# Side-chain swaps in a minibinder against HigA

The target is the bacterial killer suppression protein HigA.

Target sequence: MYGSKMAGKLQQRLMELKAAICLDDISRRPPPRCHLMTGDRDGQLSVDLKHPYRLYFIPANDPIPKTDDGSLDWCKVTEIEIIEVFDPH

Starting binder sequence: QPPRKLLLEKTVNGKTYRLYKEGDYYVLEIEEDGEVQEFRVKEERSPKLRILLYELFDLLSKQ

A model of the two together, with the target as the first chain:
């Protein structure tokens, strides 16, 4: 059980994701601190929920948008799939 | 395509939240002003996220 604070943070992040035209609209600074993962979660992104939990997701556009250098094209990511809520620590 | 089964629905402050079951996925739909966003969650990957989704609807019920 996560409680109402965690559910409230999820609600806030979902509203931010809904309001975004594309992934580039999501702040890379706190409170969401959206960023790409590496290593075992390569290709996933995370945003913060109630510390220490994060919401992990992937781009769901088919194909996944890439720039000419092969990196994720944040401005063209308009669909996501939620993977999990997890404490990475 | 598997049929989408509505599990929960709540409208708060002009936003309608709907939770569906669709095959192996939960689908959270949020509608406001005719605009709809869907968030898909594969059930087997995050049982804790399923619990959190139900807690979200409990929070919505409290206004």
């Amino acid at each position: 059980m996560y409680g109402s604070k965690m559910a409230g943070k999820l609600q806030q992040r979902l509203m931010e994701l809904k309001a975004a035209i594309c992934l580039d609209d999501i702040s890379r600074r706190p409170p969401p601190r959206c960023h790409l993962m590496t290593g075992d979660r390569d290709g996933q992104l995370s945003v913060d929920l109630k510390h220490p939990y994060r919401l992990y997701f992937i781009p769901a556009n088919d194909p996944i948008p890439k720039t000419d250098d092969g990196s994720l094209d944040w401005c063209k990511v308009t669909e996501i799939e939620i993977i999990e809520v997890f404490d990475p620590h | 395509q598997p049929p989408r089964k509505l599990l929960l629905e709540k409208t708060v402050n002009g936003k309608t939240y709907r939770l569906y079951k669709e095959g192996d996925y939960y689908v959270l739909e949020i509608e406001e002003d005719g605009e709809v966003q869907e968030f898909r969650v594969k059930e087997e990957r995050s049982p804790k996220l399923r619990i959190l989704l139900y807690e979200l609807f409990d929070l919505l019920s409290k206004q």

All structures and binding effects described here are computed, not measured.

## E32→M/R40→Q

Binder E32, on strand 3, grazes target K18, while R40, on strand 4, hydrogen-bonds to target I82, backbone to backbone. Predicted engagement falls sharply with both swapped, so the starting design remains the parent sequence. No reliable docking emerges. Glutamine could keep the backbone bond, so lost charges may matter, but the swaps cannot be separated.

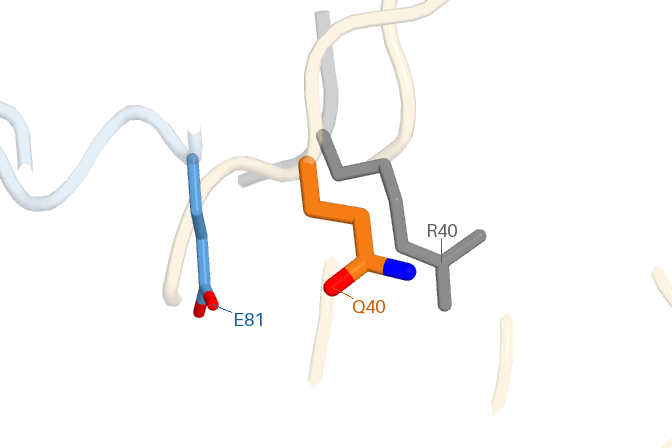
R40→Q near target E81, with the old side chain gray, the new one orange and target residues blue. Throughout, dashed lines are the polar contacts of just the one model drawn; a bond that most other predictions lack is treated as absent in the text.

## L52→G

L52, on the binder's helix, rests against target Y2, M6, A7 and L10. The glycine variant is predicted to bind far more weakly, and finds no dependable position. Glycine probably both empties a hydrophobic contact and loosens the helix.

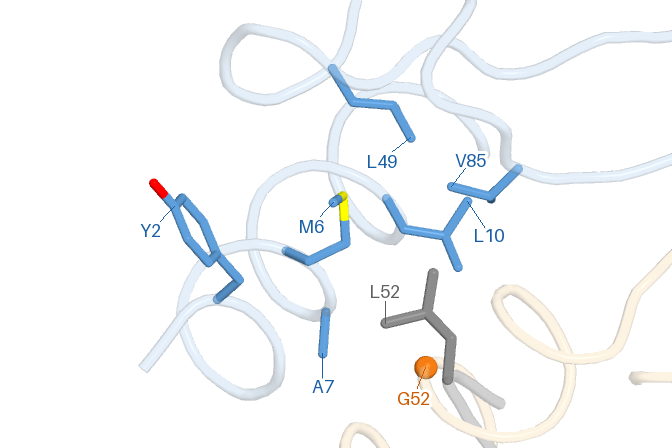
L52→G among target Y2, M6, A7 and L10.

## Y17→A/S46→R/K48→Y

Binder Y17, on strand 2, hydrogen-bonds to target Q11 and touches M15. The binder's loop residue S46 meets target E84, and its helical K48 meets target Y2. Together the swaps make modelled binding much worse, leaving the arrangement uncertain. Losing the tyrosine's hydrogen bond or crowding by the larger replacements could be responsible.

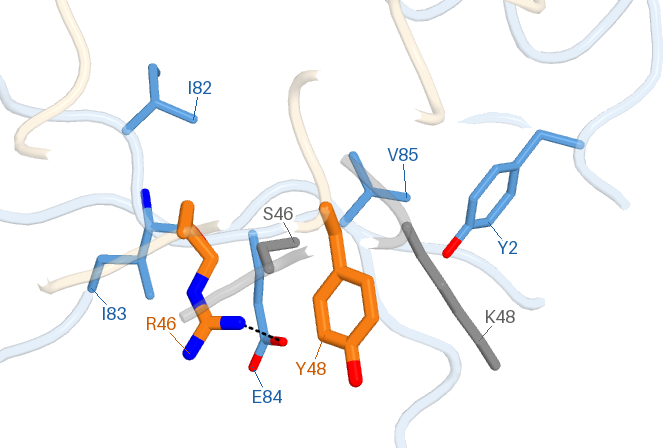
S46→R/K48→Y near target Y2, E84 and V85.

## E55→Q

E55, on the binder's helix, lies against target M1 and Y2 and hydrogen-bonds to the backbone of Y2 and G3. Glutamine yields a weaker predicted grip than the parent sequence has. It keeps its hold on Y2 but loses M1 and G3. A carboxylate probably suits the exposed backbone NH groups ahead of the target's first helix better than a neutral amide does.

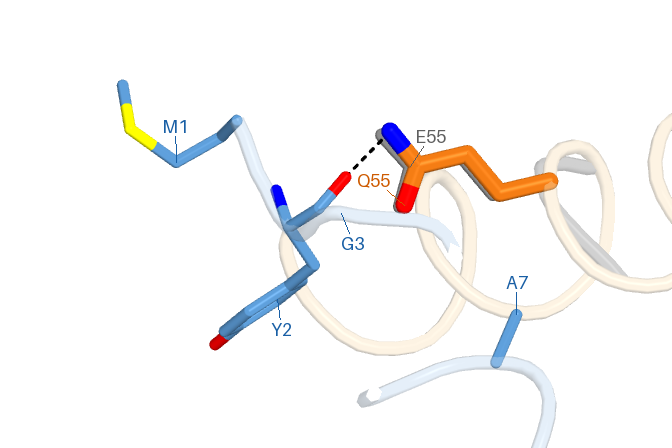
E55→Q beside target M1, Y2 and G3.

## E55→Y

The same binder glutamate, bonded to the target's N-terminal backbone, now becomes tyrosine. Computed engagement drops steeply, and no convincing complex forms. A bulky, uncharged ring presumably cannot reproduce the carboxylate's hydrogen bonds.

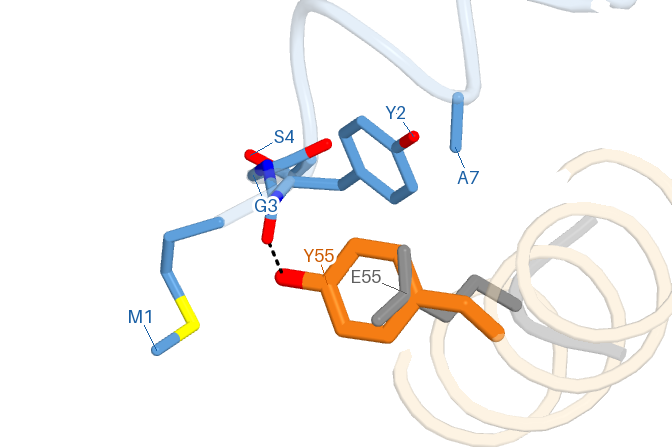
E55→Y beside target M1, Y2, G3 and S4.

## E38→D/L52→I

Binder E38, on strand 4, has no lasting target contact, whereas L52 sits against target Y2, M6, A7 and L10. All told, this variant is expected to bind far more weakly, with no trustworthy placement. Aspartate is a poor strand former and isoleucine branches nearer the backbone, but neither swap can be blamed individually.

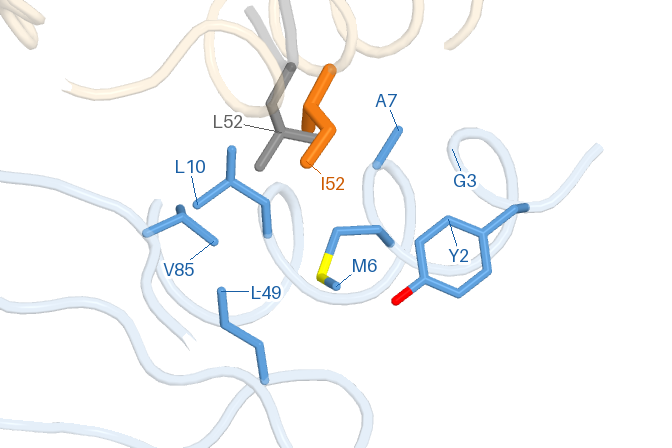
L52→I near target Y2, M6, A7 and L10.

## F39→I/R40→A

On binder strand 4, F39 nestles among target L14, L17, K18, I80 and I82, beside R40's backbone bond to I82. The swaps make predicted binding much worse, and the docking becomes unreliable. Isoleucine may underfill the ring's site between target helix and strand, though alanine could also weaken the binder's strand.

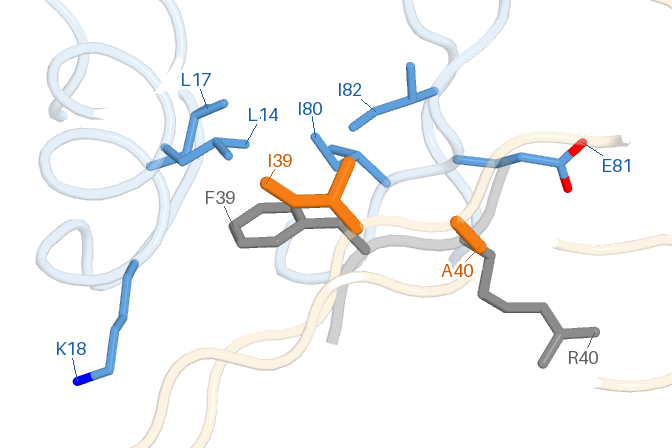
F39→I/R40→A laid onto the parent's pose, near target L14, L17, K18, I80 and I82.

## Y26→L

Y26, on binder strand 3, makes no persistent contact with the target. Leucine gives a firmer predicted grip, and this variant becomes the parent sequence. The new residue also stays clear of the target, so contacts do not explain the gain. Packing within the binder may be involved.

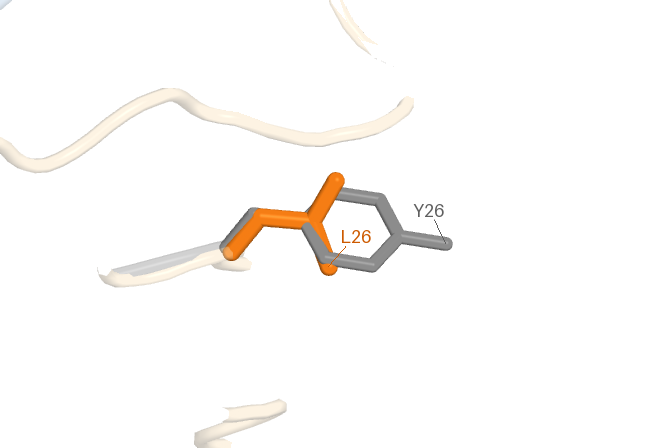
Y26→L, with no target residue close enough to draw.

## L49→E

L49, on the binder's helix, leans on target I82 and V85. Modelled engagement weakens greatly with glutamate, and the binder has no settled position. The likely cost is burying a charge against hydrophobic side chains.

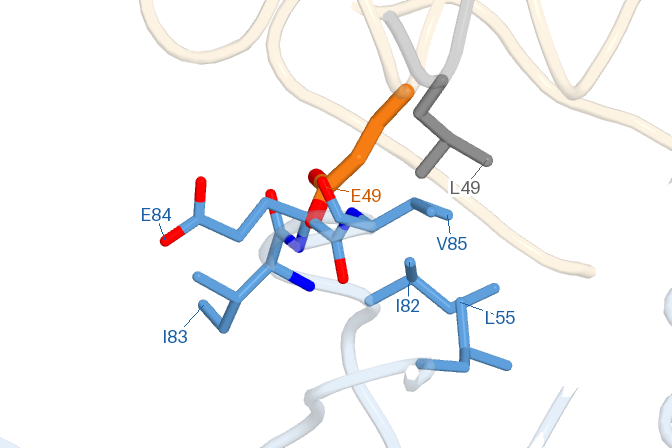
L49→E laid onto the parent's pose, near target L55, I82, E84 and V85.

## L52→I/L53→I

In the binder's helix, L52 now contacts target M6, A7 and L10, and L53 just brushes L10. The double isoleucine variant is predicted to bind more strongly and becomes the parent sequence.

Binder I52 touches target Y2, M6, L10 and V85, while I53 remains marginal. Binder K48 gains target V85, and binder L49 gains target L10 and L55. Meanwhile, binder Y17 loses target M15, and binder E32 loses a salt bridge to target K18. The helix seems to seat more snugly. Since L52→I fared badly alongside E38→D, before Y26→L, its effect may depend on context, or the accompanying swaps may decide both results.

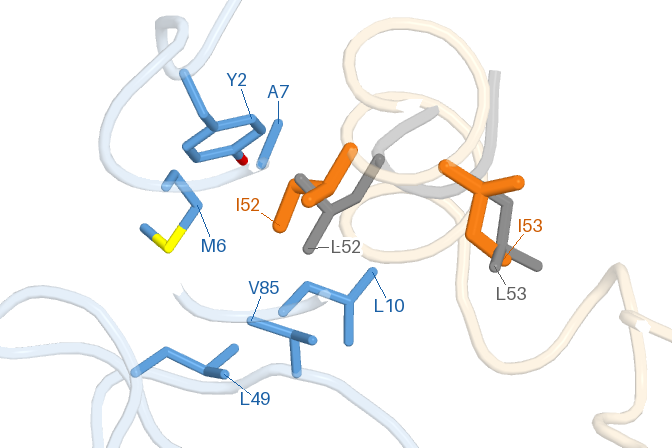
L52→I/L53→I near target Y2, M6, L10 and V85.

## V41→M

V41, on binder strand 4, touches target I82. Methionine improves computed binding and is carried forward. Its partner is still I82, against which a longer, flexible side chain may fit more closely.

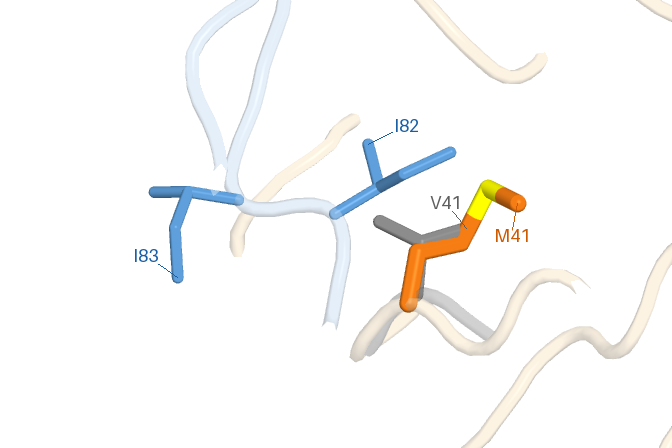
V41→M beside target I82 and I83.

## E55→D

Binder E55 now hydrogen-bonds to the backbone of target M1, Y2 and G3. Aspartate yields a far weaker predicted grip, without a credible docked structure. It keeps the charge but is a methylene shorter. Taken with the glutamine and tyrosine results, this suggests the site needs both charge and reach.

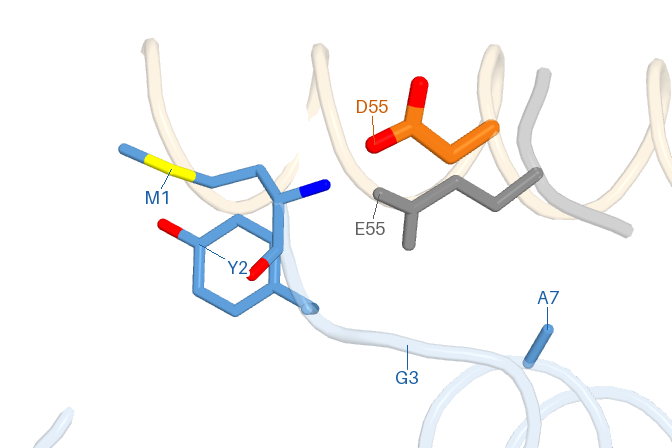
E55→D laid onto the parent's pose, near target M1, Y2 and G3.

## Q37→K/K48→V/L49→I

Q37, on binder strand 4, rests against target K18. On the helix, binder K48 touches target Y2, Y53 and V85, and binder L49 touches target L10, L55, I82 and V85. Predicted engagement strengthens, and all three swaps join the parent sequence.

Binder K37 keeps target K18 and adds a hydrogen bond to the backbone of T78. Binder V48 and I49 give up target Y53 and L55, respectively, but retain their other partners. The new bond or the more compact hydrophobic side chains could explain the gain, though no variant separates them.

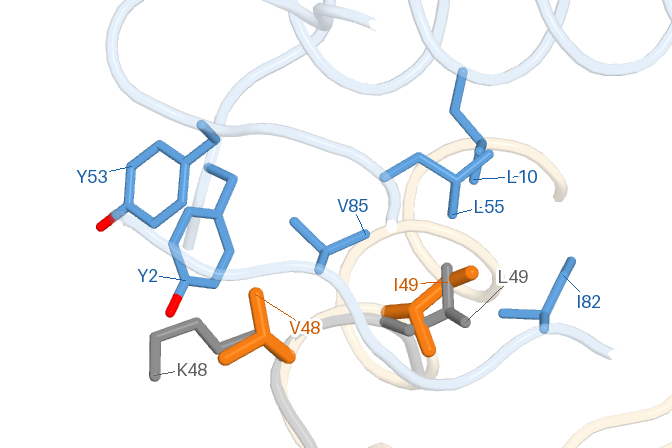
L49→I/K48→V near target Y2, L10, I82 and V85.

## R50→K

R50, on the binder's helix, has no stable target partner. The lysine variant is expected to bind about as well, and is not kept. Lysine preserves the charge and likewise stays off the target, which probably accounts for the indifference.

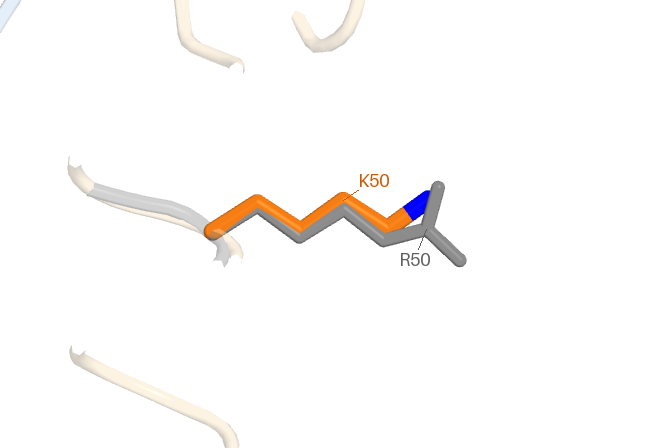
R50→K, with no target residue close enough to draw.

## L59→N

L59, late in the binder's helix, only skims target S4. Asparagine makes modelled binding worse, and the parent sequence stands. It forms a hydrogen bond to the S4 backbone, but binder I49 loses target L10, and binder E55 loses its packing with target M1 and its bond to Y2. The new bond may come at the price of shifting the helix.

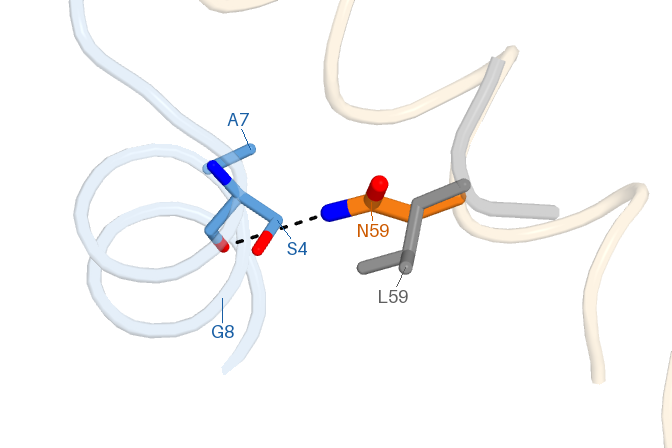
L59→N near target S4, A7 and G8.

## K15→V

K15, on binder strand 2, lies against target M15. Valine leaves the predicted grip about the same and is not adopted. The shorter side chain scarcely reaches M15, suggesting that this contact contributes little.

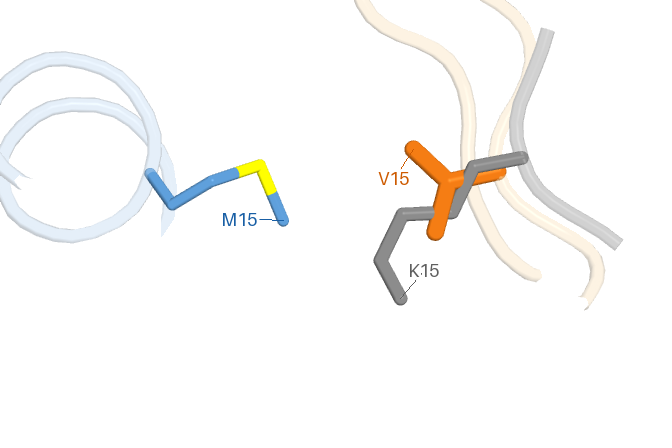
K15→V beside target M15.

## E35→D

E35, on binder strand 4, makes glancing contact with target K18. Computed engagement is essentially unchanged with aspartate, so the parent sequence stays. The contact remains faint, and side-chain length apparently matters little here.

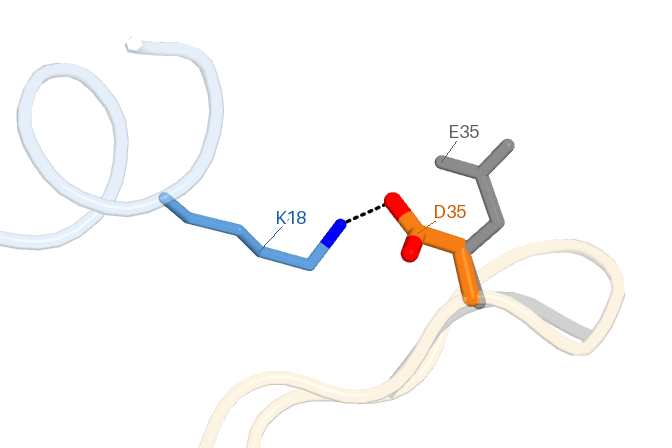
E35→D beside target K18.

## The resulting design

The best design carries Y26→L/Q37→K/V41→M/K48→V/L49→I/L52→I/L53→I. It is predicted to bind far better than the starting design, through a confidently modelled interface.

Final binder sequence: QPPRKLLLEKTVNGKTYRLYKEGDYLVLEIEEDGEVKEFRMKEERSPVIRIIIYELFDLLSKQ

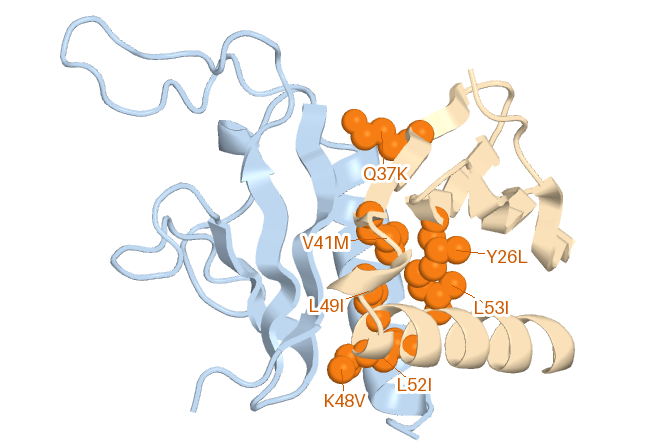
The whole final complex, with the target pale blue, the binder pale orange and the changed side chains as orange spheres.

## What HigA wants from a binder

The predictions favor a hydrophobic helix face against target Y2, M6, A7, L10, I82 and V85. Binder V48, I49 and I52 supply it in the best design, although these residues arrived in combined swaps. Glycine at binder position 52 and glutamate at 49 are strongly disfavored. The clearest preference is for glutamate at binder position 55, bonding to the target's N-terminal backbone, where glutamine, aspartate and tyrosine all fall short.

Along strand 4, the favored design bonds its backbone at R40 to target I82, covers that residue with M41, and reaches the target's T78 backbone with K37. Binder F39 fills the site around target L14, L17 and I80, and binder Y17 bonds to target Q11. Y17, F39 and R40 seem worth keeping, though they were changed only in combination.

Binder positions 15, 35 and 50 tolerate the swaps tried, while leucine at 26 improves predicted binding without touching the target. The models caution against adding a peripheral hydrogen bond, as at binder position 59, when central contacts are lost in exchange.